# Side-chain replacements in a minibinder against the copper chaperone PCu(A)C

The target was the copper chaperone PCu(A)C from Sphingomonadales.

Target sequence: MRHGIWPALMLALAVAACGETPAEAPAAEAGALTGVTVTQGRLSLPPVKGNPAAVYFEIANAGDKDLMIRAATVEGAASTQLHQMGTWNLQPSMDQLMQVPVPKGQTVKFAPGGLHVMVYELSDTLAAGGTTQVTLNLVGGETVTFPVEIRAAGDER

Starting binder sequence: DLDEEFYMILAEAALLSAPMTPRRRRALQRFYRRARRYVRRNRGRPVSERIIRELRRLARIFVRAFFGDEASDEDLEGDAEFFFRLALNYFRRQ

Here is the predicted structure of the unmutated complex.
């Protein structure tokens, strides 16, 4: 039995999701990564309970060195994988990546149709309209932590 | 390329919803080709009720083929609305 995807209401979550409190330093800099910012963090819940979710965000590296994301963790989920959408002759695939480069001076987008963090075994505490924390683990041991807005299946990703 | 981006967005949504089989892949490809053809024929036109109805019709055909016997009519209606919105966004970006 499958849960359907309900038509999403036009709820403008962008204002609340933006977190307009500038007094709090970006979560990205809590890991001592000067010049690195993460924006537009969101987690799209699966339409079928028990299926994986997807995390999207943008990471900008205005720091002084190239970065390499090797893993991610999501508070309230058991495990993740880094994925890239691929296709060959219109045969789609999700290709696991062992690492994702974020070169100095570049912004890398994890967006629908491209890169995403696949998130497995979600806790029931991860509910639409809520938030959770994502931590990116970098080659070299550094981390970047940022909040994501949790979006219902069927909402805009 | 907007067409390639559209396909990749559709494919991601489909793969997150169910495992890919030859039947489901064919349904996805058919939806992509039909939506792309319709959108190309109507490039530059404002969104109208006729365009909305056609894109929604194509999405309904797709979700029935893709989700089939595994989904209730209520689930299929929600799925169709979701994939319709992906196609409508693709149209708007033309």
């Amino acid at each position: 039995m499958r849960h359907g995807i309900w038509p999403a209401l036009m709820l403008a979550l962008a204002v609340a999701a933006c977190g307009e409190t500038p007094a709090e330093a970006p979560a990205a800099e809590a890991g001592a990564l000067t010049g690195v910012t993460v924006t537009q963090g969101r987690l799209s819940l699966p339409p079928v309970k028990g299926n994986p979710a997807a995390v999207y965000f943008e990471i900008a590296n205005a720091g002084d060195k190239d970065l390499m994301i090797r893993a991610a963790t999501v508070e309230g989920a058991a495990s993740t994988q880094l994925h890239q959408m691929g296709t060959w002759n219109l045969q789609p695939s999700m290709d696991q990546l062992m690492q994702v480069p974020v070169p100095k001076g570049q912004t890398v987008k994890f967006a629908p149709g491209g890169l995403h963090v696949m998130v497995y075994e979600l806790s029931d505490t991860l509910a639409a309209g809520g938030t959770t924390q994502v931590t990116l683990n970098l080659v070299g041991g550094e981390t970047v932590t940022f909040p994501v807005e949790i979006r219902a299946a069927g909402d805009e990703r | 390329d907007l067409d390639e981006e559209f396909y990749m967005i559709l494919a991601e949504a489909a793969l997150l919803s169910a495992p890919m089989t030859p039947r489901r892949r064919r349904a996805l490809q058919r939806f992509y080709r039909r939506a792309r053809r319709y959108v190309r024929r109507n490039r530059g036109r404002p969104v109208s009720e006729r365009i909305i109805r056609e894109l929604r019709r194509l999405a309904r055909i797709f979700v029935r083929a893709f989700f089939g016997d595994e989904a209730s009519d209520e689930d299929l209606e929600g799925d169709a609305e979701f994939f319709f919105r992906l196609a409508l966004n693709y149209f708007r970006r033309q």

All structures were predicted, and every binding outcome was computed from them rather than measured.

(1) The binder replacements E12→Y and L15→R, both in helix 1, gave a much lower predicted affinity than the starting design. Binder E12 had formed hydrogen bonds with target Y56, H116 and the G113 backbone, plus a salt bridge with R157, while binder L15 lay against target M85, P92, S93 and M94. The variant could not be placed reliably on the target. Losing the carboxylate and bringing a charge to a largely nonpolar patch were both plausible causes.

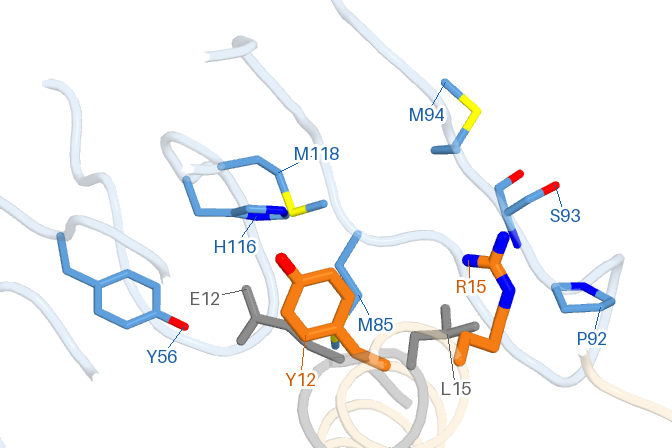
Binder replacements E12→Y and L15→R, with old side chains in gray, new ones in orange, and target residues including Y56, M85, M94 and H116 in blue. Here and below, any dashes link polar atoms that lie close in one sampled model; a bond that most other predictions lack is treated as absent in the text.

(2) A variant combining M8→R, L15→M and Y32→F ranked far higher than the starting design. Binder M8 had touched target M85, G86, T87 and G113; arginine kept T87 and G113 and added a hydrogen bond to the G113 backbone. Binder M15 covered target P92, S93 and M94, as leucine had, but no longer met M85. Position 32, in helix 2, had no consistent target contact with either ring. The gain could not be assigned to one replacement here, and all three were carried forward.

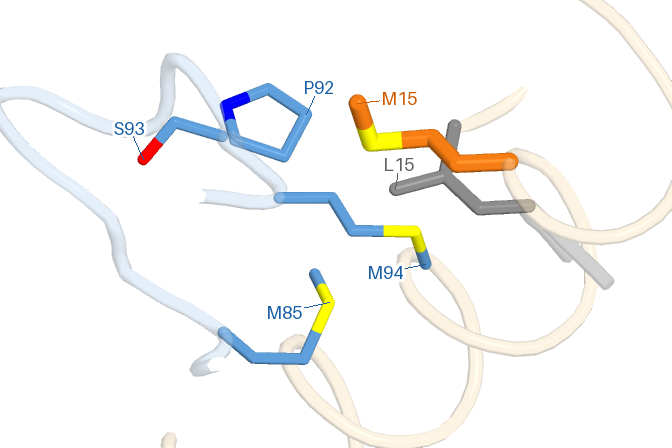
Binder replacement L15→M beside target M85, P92, S93 and M94.

(3) With Y7→I, E12→D and R25→H, the design fell far behind the best design so far in the prediction. Binder Y7 had rested on target T87 and L90 and hydrogen-bonded to the L90 backbone, and binder R25, in helix 2, had lain along target Q91 and P92. No dependable binding arrangement emerged. Aspartate retains the charge of glutamate but is one methylene shorter, so it may have fallen short of target Y56 and H116, although the other replacements could also have contributed.

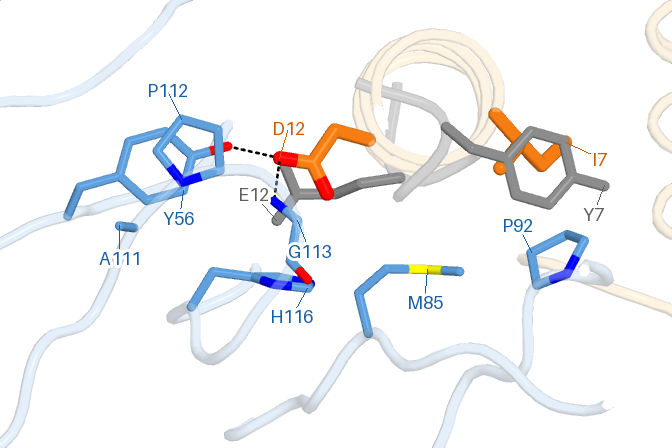
Binder replacements E12→D and Y7→I with target residues including Y56, P92, G113 and H116.

(4) The modelled interaction became much weaker with Y7→L, Q29→V and L86→E. Binder Y7 and Q29 (helix 2) had each hydrogen-bonded to the backbone of target L90, which neither new side chain could do. Leucine still touched target T87 and L90, whereas valine only grazed L90. In helix 4, binder E86 turned a marginal contact with target R157 into a salt bridge, which apparently did not make up for the lost hydrogen bonds and for lost packing on target P47, V48 and P92.

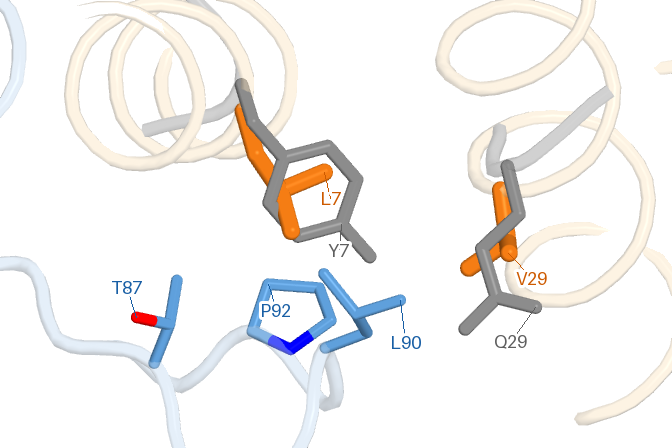
Binder replacements Y7→L and Q29→V near target T87, L90 and P92.

(5) Together, R8→K, E12→F and G78→D made a far poorer predicted binder. Its position on the target was too uncertain for new contacts to be assigned. Phenylalanine could not reproduce the hydrogen bonds or salt bridge of binder E12, which offered a likely explanation. However, the variant also altered binder R8, a partner of the target G113 backbone, and put a charge in helix 4 where glycine had just reached target P47.

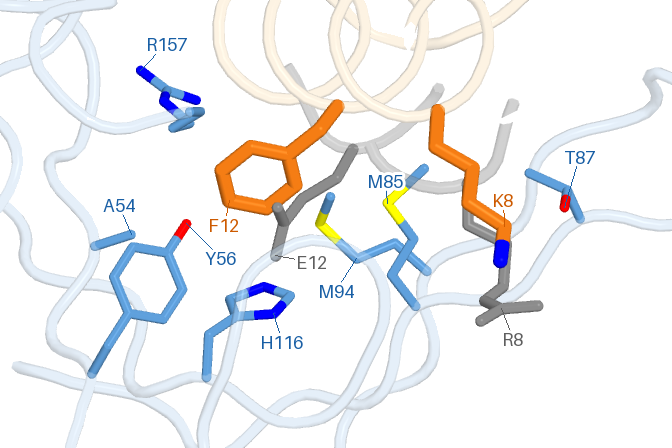
Binder replacements E12→F and R8→K with target residues including Y56, T87, H116 and R157.

(6) The variant carrying Q29→N, D75→E and L86→F ranked far lower than the best design so far. Binder N29 preserved the hydrogen bond to the target L90 backbone and also packed against that residue. In helix 4, binder E75 lost the contact that aspartate had made with target V48, and binder F86 lost the faint contact of leucine with target R157. These modest changes did not readily explain so large a drop.

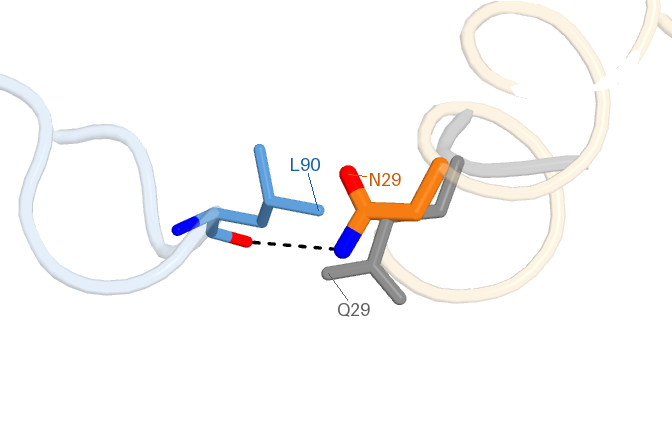
Binder replacement Q29→N next to target L90.

(7) On its own, M15→L lowered the predicted affinity. Both side chains touched target P92, S93 and M94, so the identity of the partners did not explain the difference. The unbranched, more flexible methionine may have fitted this stretch of strand more closely. The result suggested that L15→M had supplied part of the gain in variant 2, and methionine was retained.

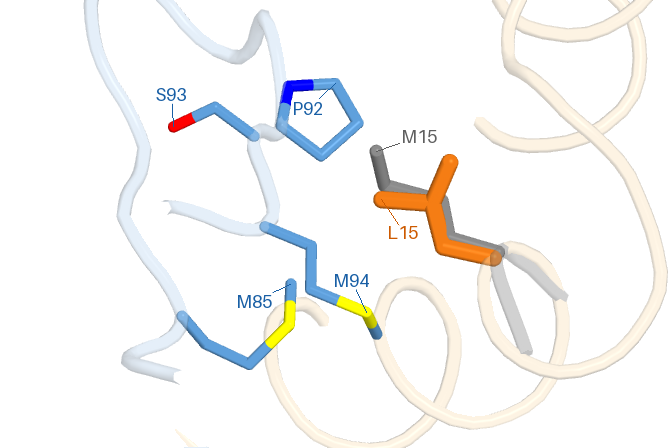
Binder replacement M15→L against target M85, P92, S93 and M94.

(8) Pairing R8→Q with S17→Y made the modelled interaction much weaker. Binder Q8 stayed against target T87 and G113 but lacked arginine's hydrogen bond to the G113 backbone. Further along helix 1, where serine had only brushed target N51, tyrosine lay against P46, P47 and N51. This broader contact did not rescue the pair, and its separate effect remained unknown.

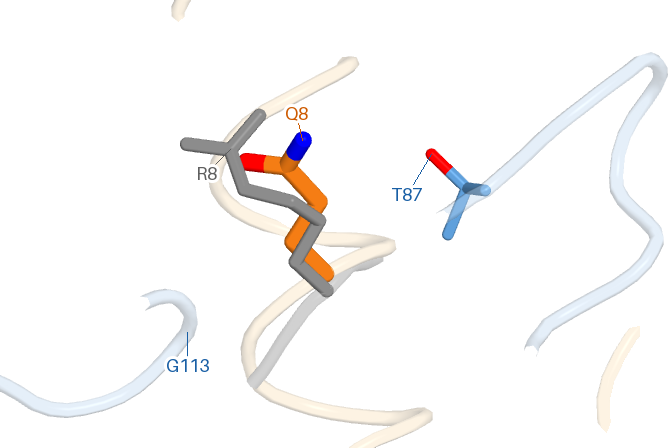
Binder replacement R8→Q beside target T87 and G113.

(9) The single replacement Y7→L came out behind in the prediction. Leucine touched target L90 and P92 but gave up tyrosine's contact with T87 and its hydrogen bond to the L90 backbone. Nearby, binder R8 gained target M85 and G86, while binder M15 and R25 lost target P92 and binder L16 lost target M94. In this setting, the tyrosine hydroxyl probably helped to seat helix 1.

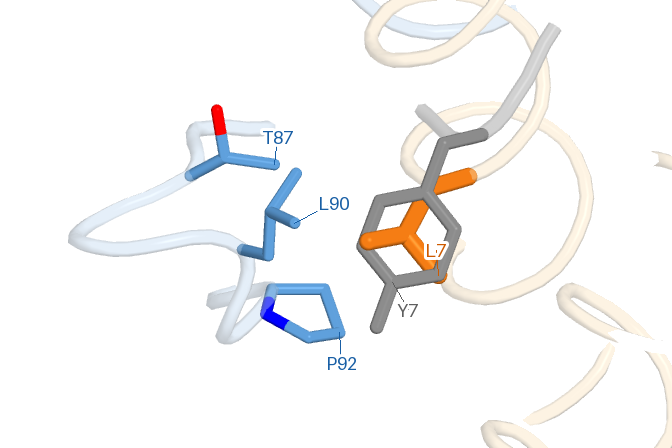
Binder replacement Y7→L with target T87, L90 and P92.

(10) Predicted affinity was much lower with R8→Q alone, so this replacement was enough to produce a drop like that of variant 8. Glutamine again kept the contacts with target T87 and G113 without the backbone hydrogen bond. Helix 4 was also affected, as binder D75 lost target V48 and binder F82 lost target P47 and A153. The shorter polar side chain seemed to forfeit an anchor while offering no extra packing in return.

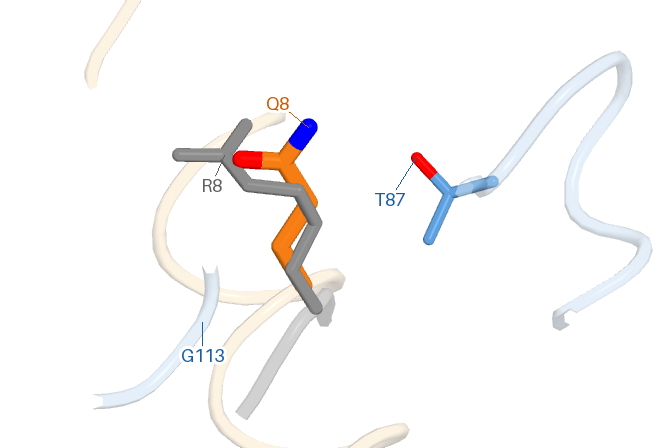
Binder position 8 in the R8→Q variant, with target T87 and G113.

(11) L16→M, in helix 1, yielded a better predicted binder and was carried forward. Leucine had touched target M94 and M118. Methionine kept M118 and, in place of M94, reached P52, A53 and A54. Its longer, flexible side chain probably suited this nonpolar surface by extending to small residues that the branched leucine had not covered.

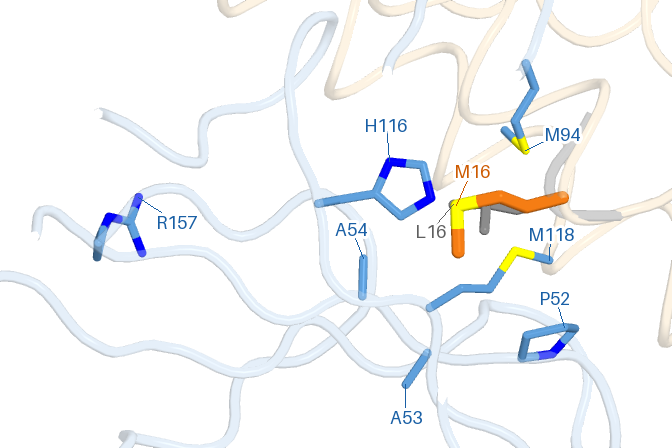
Binder replacement L16→M among target residues including P52, A53, A54, M94 and M118.

(12) The combination of A11→L, D79→E and F82→Y ranked far lower than the best design so far. Binder L11 touched target P92, as alanine had, and binder E79 made firmer contact with target P47. Binder Y82 kept target G154 but exchanged P47 and A153 for R157. In helix 1, binder Y7 lost target T87 and its bond to the L90 backbone, and binder E12 no longer packed against target Y56. Added bulk at position 11 or 82 may have shifted the binder, but neither was tested separately.

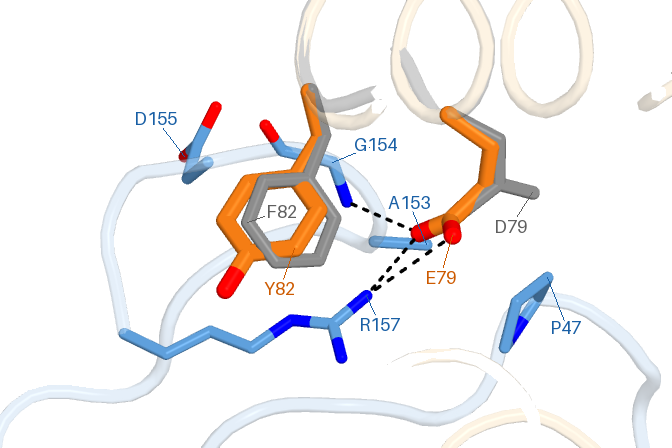
Binder replacements F82→Y and D79→E, with the old binder laid onto the new pose, near target P47, A153, G154, D155 and R157.

(13) The modelled interaction grew stronger with R8→M and D79→Y, and both were carried forward. Binder M8 gave up target T87 and the hydrogen bond to G113 but lay against M85, G86, P92 and G113, so nonpolar packing may have compensated in a way that glutamine could not. Where binder D79 had scarcely reached target P47 and V48, tyrosine packed against both and hydrogen-bonded to N51, a plausible match for a loop with both nonpolar and polar groups. Binder R85 also gained a hydrogen bond to the target A153 backbone, while binder Y7 left target T87 and L90 for P92. The contributions of the two replacements were not separated.

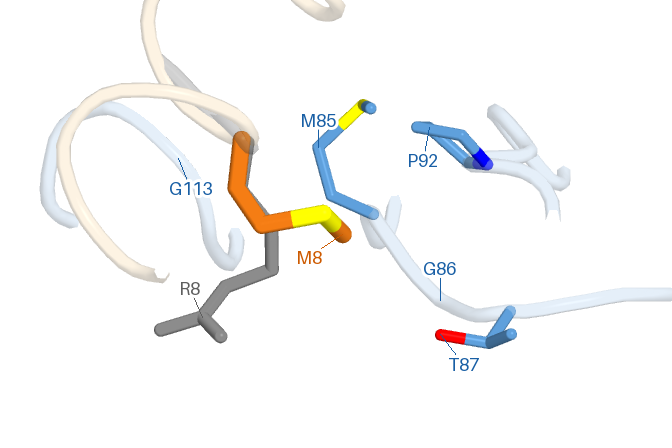
Binder replacement R8→M with target M85, G86, T87, P92 and G113.

(14) Predicted affinity was essentially unchanged by M8→R, F32→Y and G78→K, and none was kept. Binder R8 traded packing on target M85, G86 and P92 for T87 and the G113 backbone hydrogen bond, and binder Y7 returned to target T87 and L90. Binder Y32 now touched target L90, and binder K78 touched target V48, while binder E12 and M16 lost target M94. The result was consistent with arginine and methionine being alternative ways to fill position 8, although the accompanying replacements could have masked a difference.

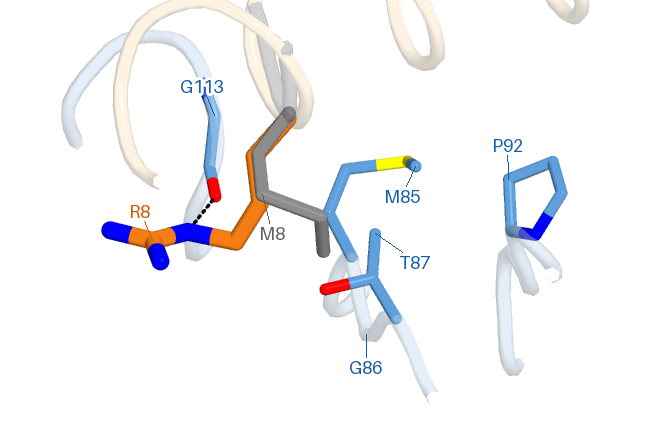
Binder replacement M8→R with target M85, G86, T87, P92 and G113.

(15) A variant with E12→D and M16→Q came out behind in the prediction. Binder D12 still bonded to the target G113 backbone but lost the hydrogen bonds to Y56 and H116, as might be expected from its shorter reach. Binder Q16 touched target H116 and M118, without methionine's contacts with P52, A53, A54 and M94. The reduced polar network, the loss of nonpolar packing, or both could have accounted for the decline.

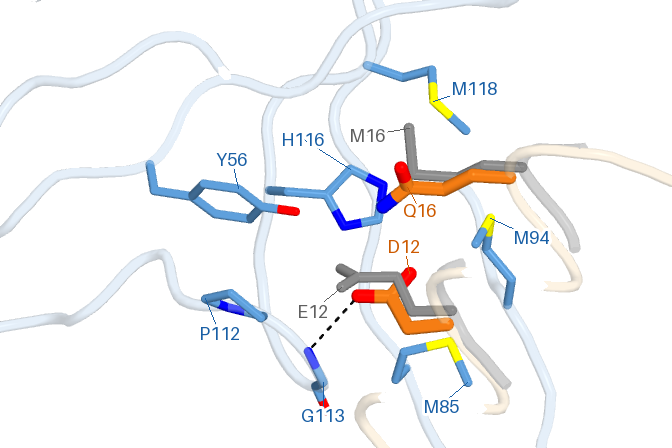
Binder replacements E12→D and M16→Q with target residues including Y56, M94, G113, H116 and M118.

(16) Y7→L, applied to the best design so far, ranked about level with it and was not adopted. Tyrosine and leucine each touched only target P92. Elsewhere, binder R25 gained a hydrogen bond to the backbone of that proline, while binder M8 and E12 lost some packing. In contrast to variant 9, tyrosine had no bond to target L90 to lose, which probably explained why the same replacement was now tolerated.

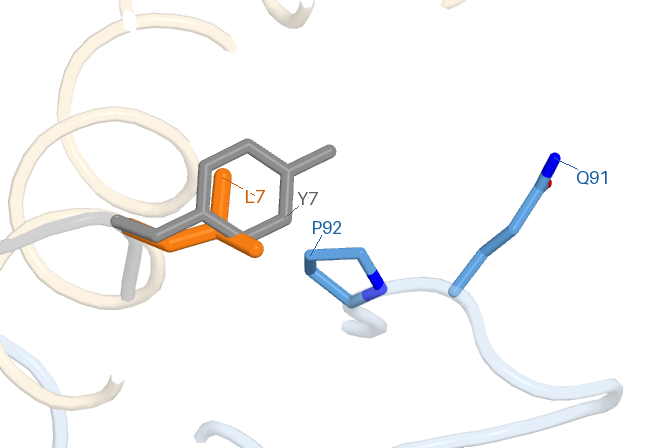
Binder replacement Y7→L beside target Q91 and P92.

(17) With Y7→I, the modelled interaction stayed about as strong, and tyrosine was retained. Isoleucine made only glancing contact with target P92, on which tyrosine had rested, and binder E12 lost its contact with target M94. Position 7 thus appeared to contribute little once it no longer engaged target L90.

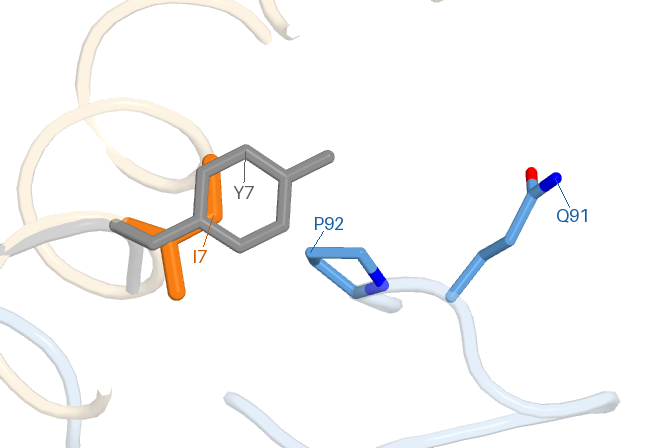
Binder replacement Y7→I beside target Q91 and P92.

The best design overall was variant 13, which ranked far higher than the starting design and had a confidently predicted interface. It differed from the start by L15→M, L16→M, Y32→F and D79→Y, position 8 having returned to methionine.

Final binder sequence: DLDEEFYMILAEAAMMSAPMTPRRRRALQRFFRRARRYVRRNRGRPVSERIIRELRRLARIFVRAFFGDEASDEDLEGYAEFFFRLALNYFRRQ

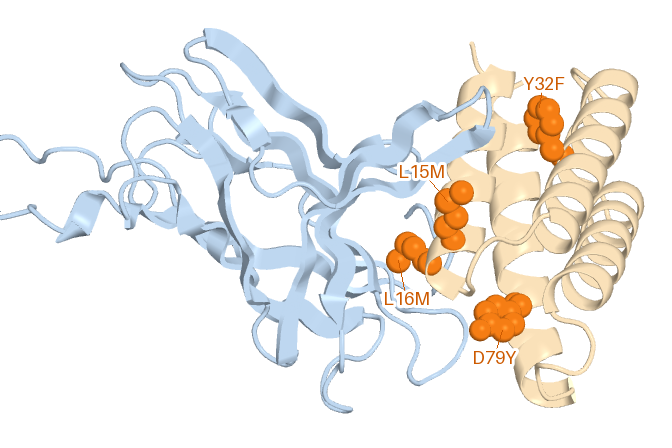
The whole final complex, with the target in pale blue, the binder in pale orange and the side chains that differ from the start as orange spheres.

The predictions favored a binder whose helix 1 presented a glutamate amid flexible nonpolar side chains. Binder E12 bonded to target Y56, H116 and the G113 backbone, and every variant that replaced it ranked lower, although it was never changed alone. Methionine was preferred to leucine at binder position 15, against target P92 to M94, and at position 16, against target P52 to A54 and M118; single replacements supported both preferences. Binder position 8 accepted methionine for packing or arginine for a backbone hydrogen bond, whereas glutamine was strongly disfavored. Tyrosine at position 7 appeared to matter only while it bonded to target L90.

In helix 2 of the best design, R25 and Q29 met target Q91. Helix 4 set the aromatic Y79 against target P47, V48 and N51, and F82 against target P47, A153 and G154. Binder D75 touched target V48, and binder R85, N89 and R93, which were never varied, made polar contacts with target A153, G154 and E156. On the less direct evidence of combined replacements, the predictions favored keeping binder position 11 small, retaining Q29 and F82, and avoiding shorter or aromatic side chains at position 12 and charged or polar ones at positions 15 and 16.